User: What surface does this nanobody cover on Hcp, the type VI secretion system needle protein from Cytophagales?

Target: MASFSAVFSAAGSEECEVVSCNYSFNQTTDDKGRPSSVVQGGTIKCTIVSTDSTKLISWMLDPYKRADGKIVFKRADQDSKMKEIDFKEAYCVSYTENFDARGDQTQASMTLSLVISANKIDVNGATLDNKWV

Starting nanobody: QVQLQESGGGLVQAGGSLRLSCAASRSLDDILRTNWYRQPPGMQRELVATIGLFGTIKYADSVKGRFTISRDRARNTVYLQMNSLKPEDTGVYYCNARVQEYSAGRWENYWGQGTQVTVSS

Predicted structure:
Amino acid sequence: MASFSAVFSAAGSEECEVVSCNYSFNQTTDDKGRPSSVVQGGTIKCTIVSTDSTKLISWMLDPYKRADGKIVFKRADQDSKMKEIDFKEAYCVSYTENFDARGDQTQASMTLSLVISANKIDVNGATLDNKWV
Amino acid sequence: QVQLQESGGGLVQAGGSLRLSCAASRSLDDILRTNWYRQPPGMQRELVATIGLFGTIKYADSVKGRFTISRDRARNTVYLQMNSLKPEDTGVYYCNARVQEYSAGRWENYWGQGTQVTVSS
Repeated sequence: MASFSAVFSAAGSEECEVVSCNYSFNQTTDDKGRPSSVVQGGTIKCTIVSTDSTKLISWMLDPYKRADGKIVFKRADQDSKMKEIDFKEAYCVSYTENFDARGDQTQASMTLSLVISANKIDVNGATLDNKWV
Repeated sequence: QVQLQESGGGLVQAGGSLRLSCAASRSLDDILRTNWYRQPPGMQRELVATIGLFGTIKYADSVKGRFTISRDRARNTVYLQMNSLKPEDTGVYYCNARVQEYSAGRWENYWGQGTQVTVSS
């Protein structure tokens, strides 16, 4: 069923399985459909399978810490990556752990949902730089 | 469905070296992490070393500085170089990998059959 896999690492954490991920870029437009703002973006929402590492919670609990990370997506039918998202100088701005037991699993699973606000985000070589100080 | 084959075990004198190999039937790009475990005689299996997809490496404290985990992506093989071996390192060494199973839509754990390492004093 799944057509891809994705792996996350940030703030020096070990590699984590990705359950879901989204990010977006936006501009306002004028009444003729032309861009009327700079591109807005750099927010990544990602749910991963929790590990026992403290690196990610430490990142969240330090409101001044900026860290780097990446998410790599790979298609089921290829032995190469499909997409890489690199984020740099990023804050962890939301950290939510969830326990979700399913009937056919022998071990309870715990997932971690993160919201990441990045100064720089690169998607396969295309870069947004928010130019924070 | 995934095959992991360990090799390189044997009998060695204390202070000697061995290199273990774990050959996978899948690309290492489909493997989140590969672990080496060992089970000493009469004891529980314990983690020795880990290498992850992005190259993250961890060692048990008892082997730091003596053992080195590495990989060869072209051969789909993970290695454990064991130097300065001690009798306490004796045990069955197992390869374990967490592999993406696209047809199942999940990551699954696989184990090899194990290879015996015996360190004589």

Expert: It covers a patch of strands and adjoining loops, where the target's hydrophobic Val7 and Val72 lie among the charged Glu15, Glu17, Lys70 and Lys74. All structures and outcomes here come from computation, with nothing measured. Residues are numbered sequentially along each chain, not by an antibody scheme.

User: The starting nanobody is our working design. What happens in a round that changes its Leu53 to Arg and Trp107 to Asn?

Expert: The pair is predicted to be very damaging. Leu53 in CDR2 and Trp107 in CDR3 both rest against the target's Val7, and the variant has no reliable placement. Replacing both with polar side chains probably strips away that hydrophobic cover.

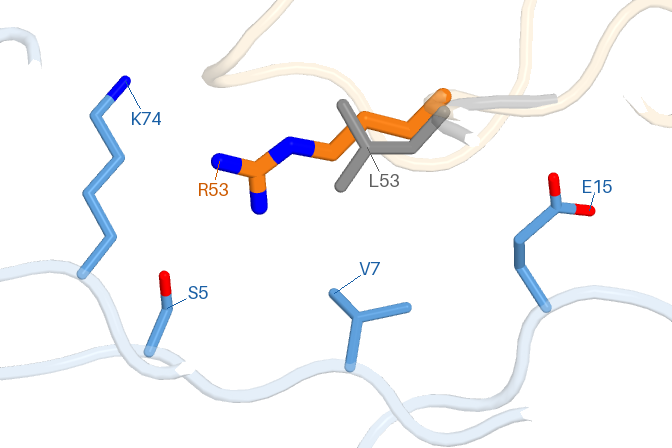
Leu53 to Arg, overlaid on the earlier pose, with the old side chain gray, the new one orange, and target Ser5, Val7, Glu15 and Lys74 blue. In every panel, a dashed line is a polar contact in that particular model; some don't hold up in repeat predictions, and the text doesn't count them.

User: What about Gly52 to Arg with Tyr102 to Glu?

Expert: This is expected to hurt badly. Gly52 in CDR2 only grazes the target's Glu15, while Tyr102 in CDR3 leans on target Arg75 and Ala76. No convincing complex emerges afterward, perhaps through crowding at 52, loss of the ring at 102, or both.

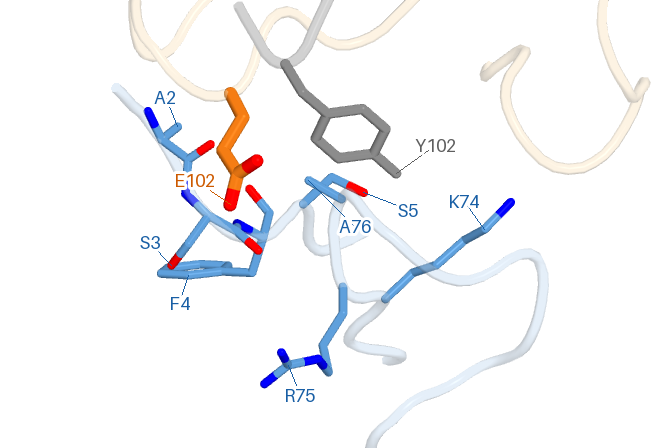
Tyr102 to Glu, overlaid on the earlier pose near target Ser5, Arg75 and Ala76.

User: And Leu53 to Phe?

Expert: That is predicted to improve binding, and Phe53 enters the working design. It keeps leucine's contact with target Val7 and the backbone hydrogen bond to target Glu15, and also reaches the target's Val72 and Met82. The larger ring seems to cover this hydrophobic patch more fully.

Nearby, the binder's Phe54 gains contact with target Phe8, and binder Asp29 meets target Met82 but loses its backbone hydrogen bond to target Lys74. Binder Thr56 leaves target Glu14.

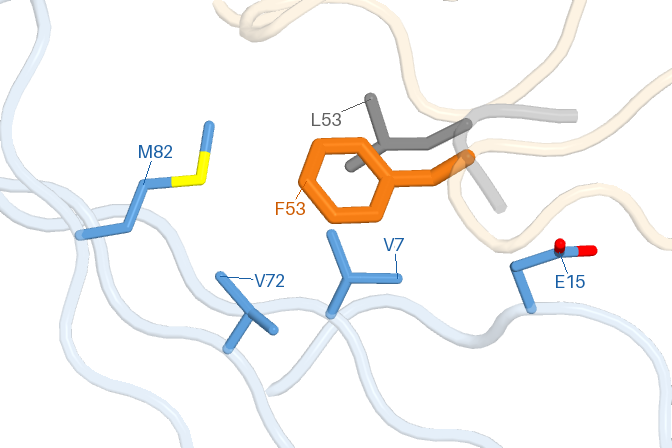
Leu53 to Phe, with target Val7, Glu15, Val72 and Met82.

User: How do Gln100 to Arg and Ala104 to Leu fare in CDR3?

Expert: Together they are predicted to be advantageous, and both are carried forward. Like glutamine, Arg100 lies against target Ser5, but it adds a hydrogen bond to the backbone of target Phe4. The binder's Trp107 now reaches that serine too, and its Tyr102 picks up contact with target Arg75. Position 104 has no lasting contact before or after, so arginine is the likelier contributor, though the round does not separate them.

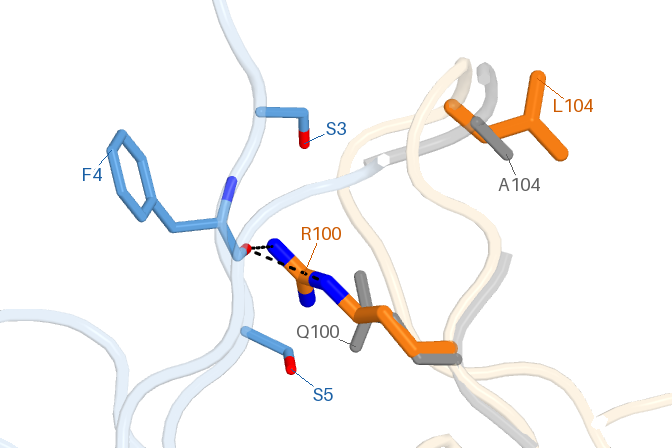
Gln100 to Arg and Ala104 to Leu, with target Ser3, Phe4 and Ser5.

User: What comes of Leu32 to Val with Trp107 to Gln?

Expert: The variant is far inferior by the score. Leu32 in CDR1 and Trp107 both cover the target's Val7 and Glu17, and without them the nanobody cannot be placed with confidence. Valine may be too short, and glutamine lacks tryptophan's broad face.

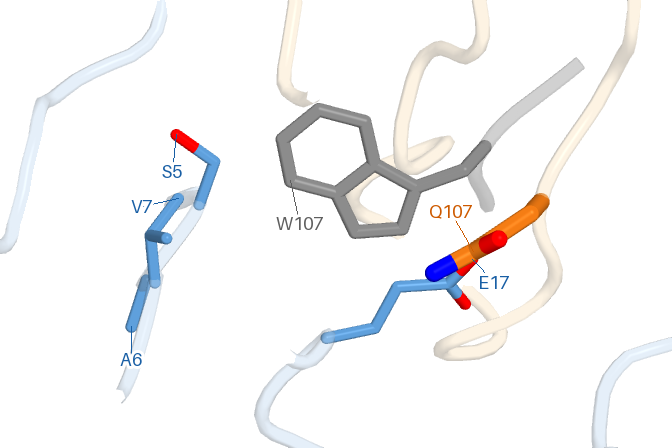
Trp107 to Gln, overlaid on the earlier pose near target Ser5, Val7 and Glu17.

User: Suppose we change Phe53 to Lys and Arg100 to Trp?

Expert: That is predicted to impair binding severely. It removes the ring lying on target Val7 and Val72, along with the side chain that bonds to the backbone of target Phe4. Either loss could explain why no dependable pose is found.

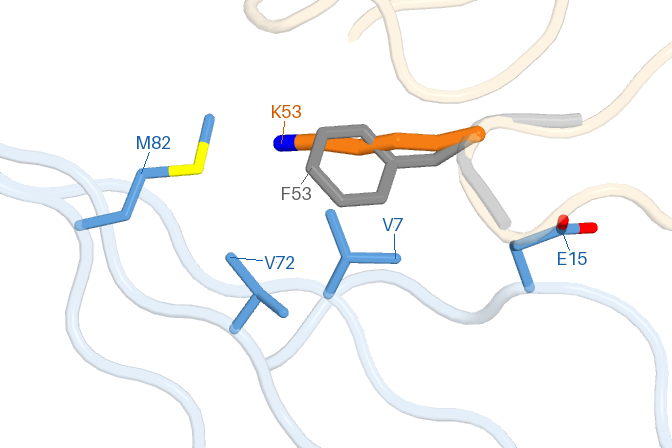
Phe53 to Lys, overlaid on the earlier pose near target Val7, Val72 and Met82.

User: What about Gly52 to His and Gly55 to Trp, both in CDR2?

Expert: These are expected to hurt greatly. Gly52 sits at the edge of target Glu15, and the backbone of Gly55 hydrogen bonds to that glutamate. The variant's placement is uncertain. Glycine permits tight turns and close approach, so bulky rings may distort the loop or push it away.

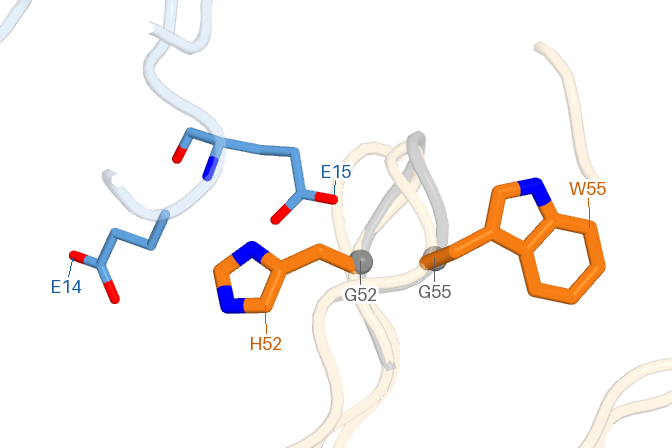
Gly52 to His and Gly55 to Trp, overlaid on the earlier pose near target Glu14 and Glu15.

User: And Asp29 to Glu with Arg33 to Lys, in CDR1?

Expert: By the score, this is inferior to the working design. Glu29 touches the target's Lys74 and Met82 just as aspartate does. Arg33, however, hydrogen bonds to the backbone of target Glu15, whereas Lys33 holds no persistent contact. Both charges are preserved, so arginine's reach and bonding geometry may be what is missing.

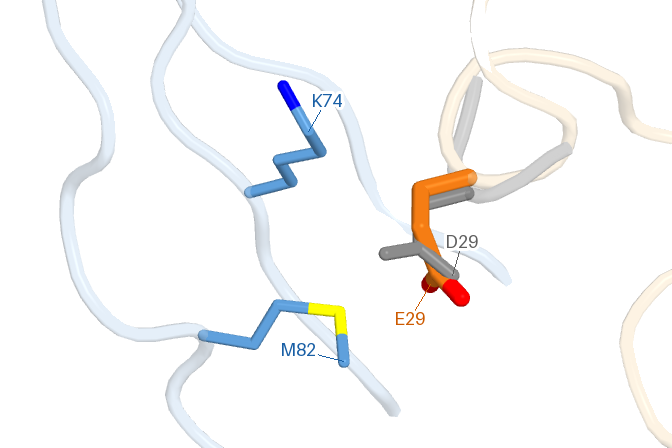
Asp29 to Glu, with target Lys74 and Met82.

User: How does a round with Phe53 to Arg and Phe54 to Leu turn out?

Expert: It is predicted to be highly damaging. Arg53 stays on target Val7 and hydrogen bonds to target Ser5 and the backbone of target Val72, but no longer nestles against the latter. Its CDR2 neighbor Leu54 loses phenylalanine's contacts with target Phe8 and Ser9. The binder's Leu32 and Arg33 also let go of target Glu15, although its Thr56 gains contact there. The new hydrogen bonds apparently cannot make up for the lost fit.

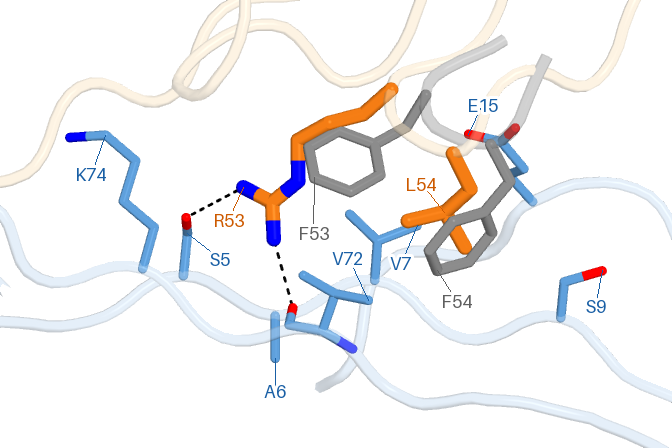
Phe53 to Arg and Phe54 to Leu, with target Ser5, Val7, Ser9, Glu15 and Val72.

User: What do Thr56 to Ala and Tyr102 to Gly do?

Expert: They are predicted to impair binding sharply, leaving no trustworthy pose. Thr56 in CDR2 bonds to target Glu15 through both backbone and side chain, and alanine lacks the hydroxyl. In the working design, Tyr102 spans the target's Ser3, Phe4, Ser5, Arg75 and Ala76, a surface glycine could hardly cover. Both losses may contribute.

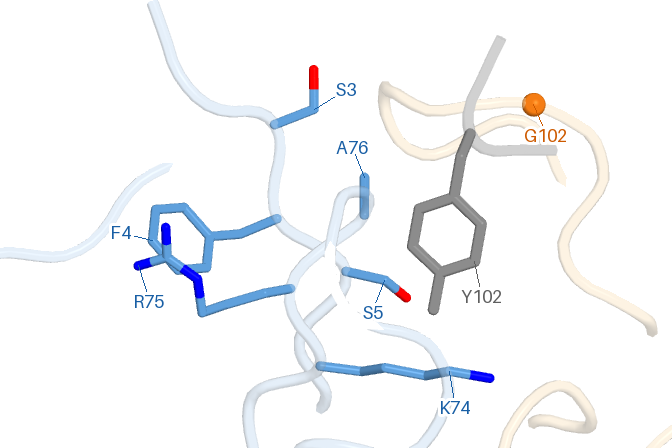
Tyr102 to Gly, with target Ser3, Phe4, Ser5, Arg75 and Ala76.

User: And Tyr102 to Phe?

Expert: This change is expected to hurt. Phenylalanine touches the same target residues as tyrosine, so the contacts do not explain why removing the hydroxyl matters.

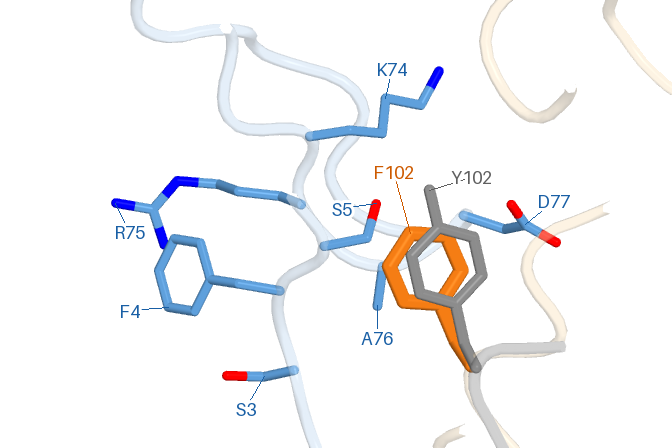
Tyr102 to Phe, with target Ser3, Phe4, Ser5, Arg75, Ala76 and Asp77.

User: What about Gly52 to Asn with Tyr102 to His?

Expert: The score rates this pair far inferior, and the complex is left poorly defined. Asparagine adds bulk where glycine just brushes target Glu15, while histidine offers a smaller ring to the surface around target Phe4 and Arg75. Either could disturb the fit.

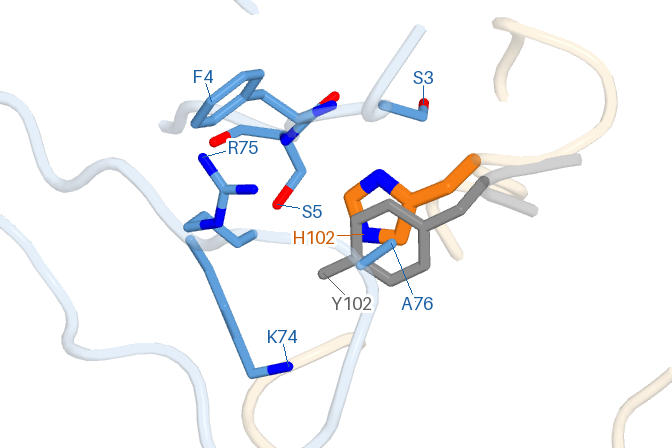
Tyr102 to His, overlaid on the earlier pose near target Phe4, Arg75 and Ala76.

User: And Leu32 to His with Gly52 to Glu?

Expert: The combination is predicted to be severely damaging. Leu32 lies across the target's Val7, Glu15 and Glu17, and no clear binding arrangement survives the changes. Histidine may suit the valine poorly, while Glu52 would bring bulk and negative charge next to target Glu15.

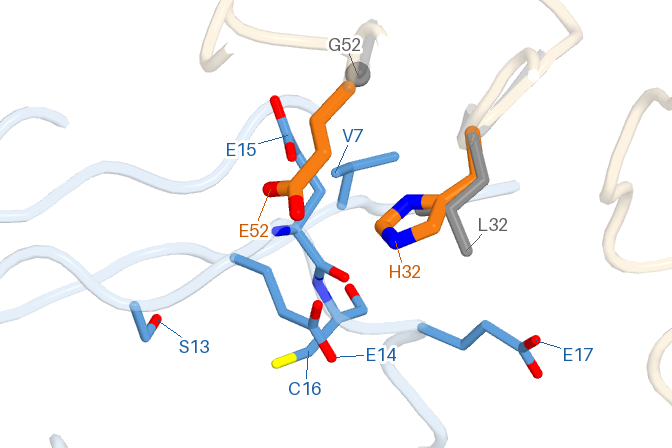
Leu32 to His and Gly52 to Glu, overlaid on the earlier pose near target Val7, Glu14, Glu15 and Glu17.

User: What does Tyr102 to His do by itself?

Expert: It is predicted to impair binding. Of tyrosine's partners, histidine retains only target Ala76, and the binder's Trp107 loses target Ser5. The smaller ring seems unable to span the site. The setback is milder than when Gly52 to Asn accompanies it, suggesting that asparagine adds a cost in that pair.

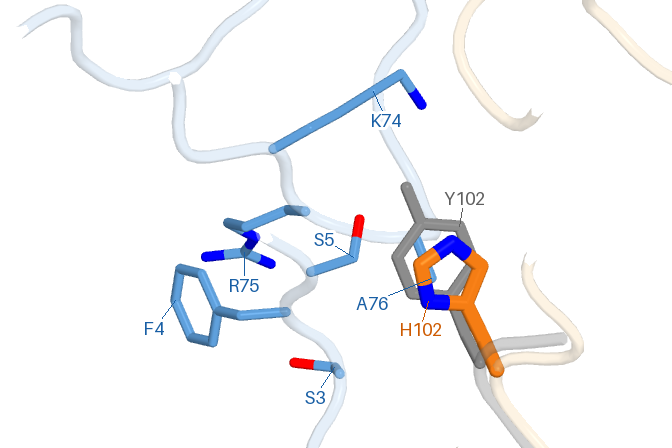
Tyr102 to His, with target Ser3, Phe4, Ser5, Arg75 and Ala76.

User: How about Leu32 to Asp?

Expert: That is expected to hurt a great deal, and the nanobody has no settled position. Aspartate would withdraw hydrophobic cover from target Val7 and put a negative charge beside target Glu15 and Glu17, which probably repel it.

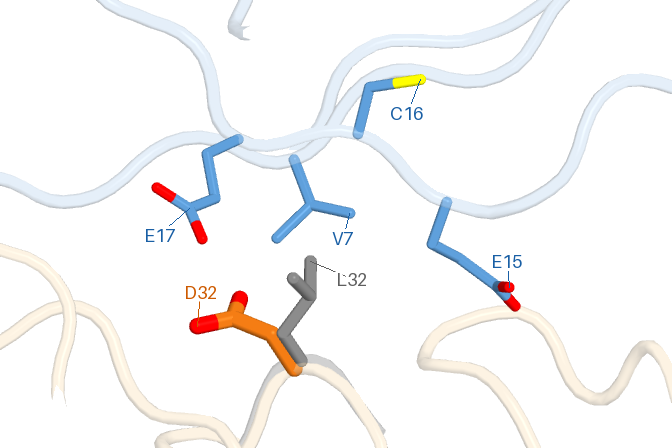
Leu32 to Asp, overlaid on the earlier pose near target Val7, Glu15 and Glu17.

User: What follows from Phe54 to Tyr and Arg100 to Thr?

Expert: The result is greatly inferior by the score, with no credible placement. Phe54 fits among the target's Val7, Phe8, Ser9, Glu15, Lys70 and Val72, where an added hydroxyl may lack room. Threonine is probably too short to reproduce arginine's bond to the backbone of target Phe4. Their separate effects are unknown.

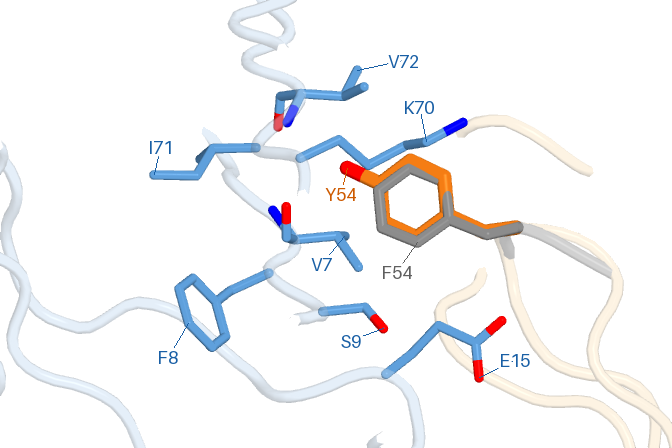
Phe54 to Tyr, overlaid on the earlier pose near target Val7, Phe8, Ser9, Lys70 and Val72.

User: And Asp30 to Gln?

Expert: It is predicted to be strongly damaging. Asp30 in CDR1 forms a salt bridge with target Lys74, whereas neutral glutamine merely skims target Ala76. Binder Phe53 gains contact with that lysine, and binder Arg106 with target Thr106, but these apparently do not replace the charge pair.

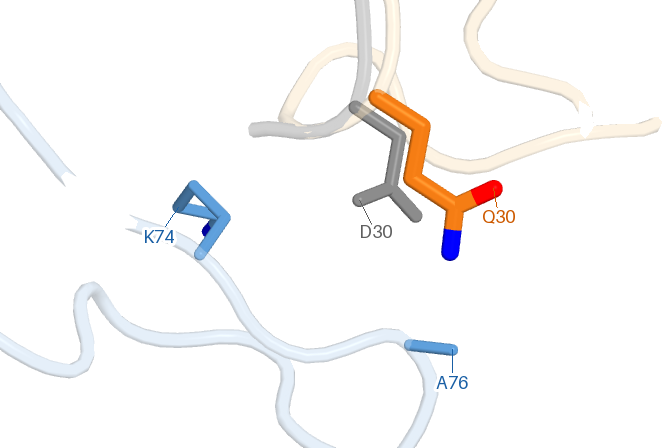
Asp30 to Gln, with target Lys74 and Ala76.

User: What about Phe53 to Arg alone?

Expert: This is predicted to impair binding heavily, and no firm pose is obtained. A flexible, charged side chain seems a poor substitute for the ring on target Val7 and Val72, even with the binder's Phe54 intact.

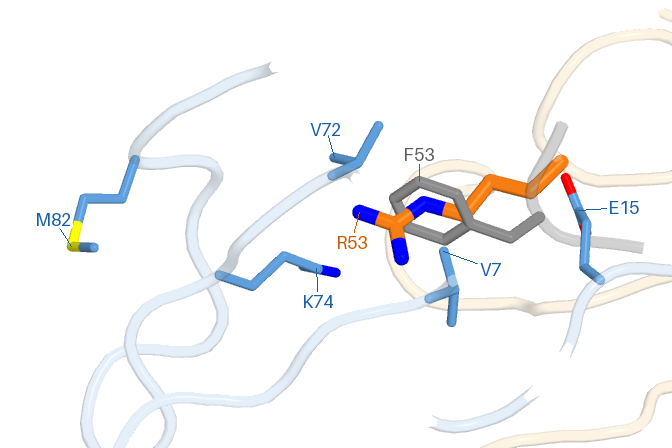
Phe53 to Arg, overlaid on the earlier pose near target Val7, Val72, Lys74 and Met82.

User: Which design comes out best overall?

Expert: The working design carrying Leu53 to Phe, Gln100 to Arg and Ala104 to Leu. It is far superior to the start by the score, and its interface is predicted with moderate confidence.

Final nanobody: QVQLQESGGGLVQAGGSLRLSCAASRSLDDILRTNWYRQPPGMQRELVATIGFFGTIKYADSVKGRFTISRDRARNTVYLQMNSLKPEDTGVYYCNARVREYSLGRWENYWGQGTQVTVSS

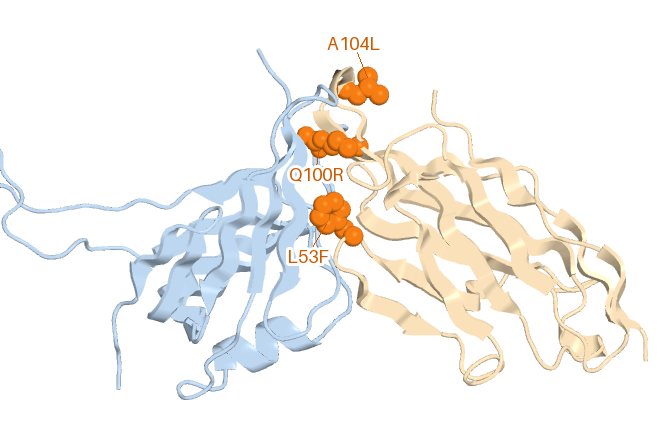
The whole final complex, with the target pale blue, the binder pale orange, and its changed side chains Phe53, Arg100 and Leu104 as orange spheres.

User: So what does this target want from a binder?

Expert: The predictions favor hydrophobic cover over target Val7 and Val72, supplied by the binder's Phe53 and Phe54, with Leu32 and Trp107 alongside. At binder position 53, phenylalanine outperforms leucine and arginine. At 102, tyrosine is preferred over phenylalanine or histidine.

Around that center, they favor an acidic residue at binder position 30 facing target Lys74. The best design also has Arg33 and Arg100 reaching the target's backbone, Arg98 paired with target Glu17, and the CDR2 backbone and Thr56 hydroxyl bonding to target Glu15, though no single change isolates these interactions.

They argue against acid at binder position 32, positive charge at 53 and neutralizing 30. Keeping the binder's Gly52, Phe54, Gly55 and Trp107 also looks prudent, although that evidence comes only from paired changes.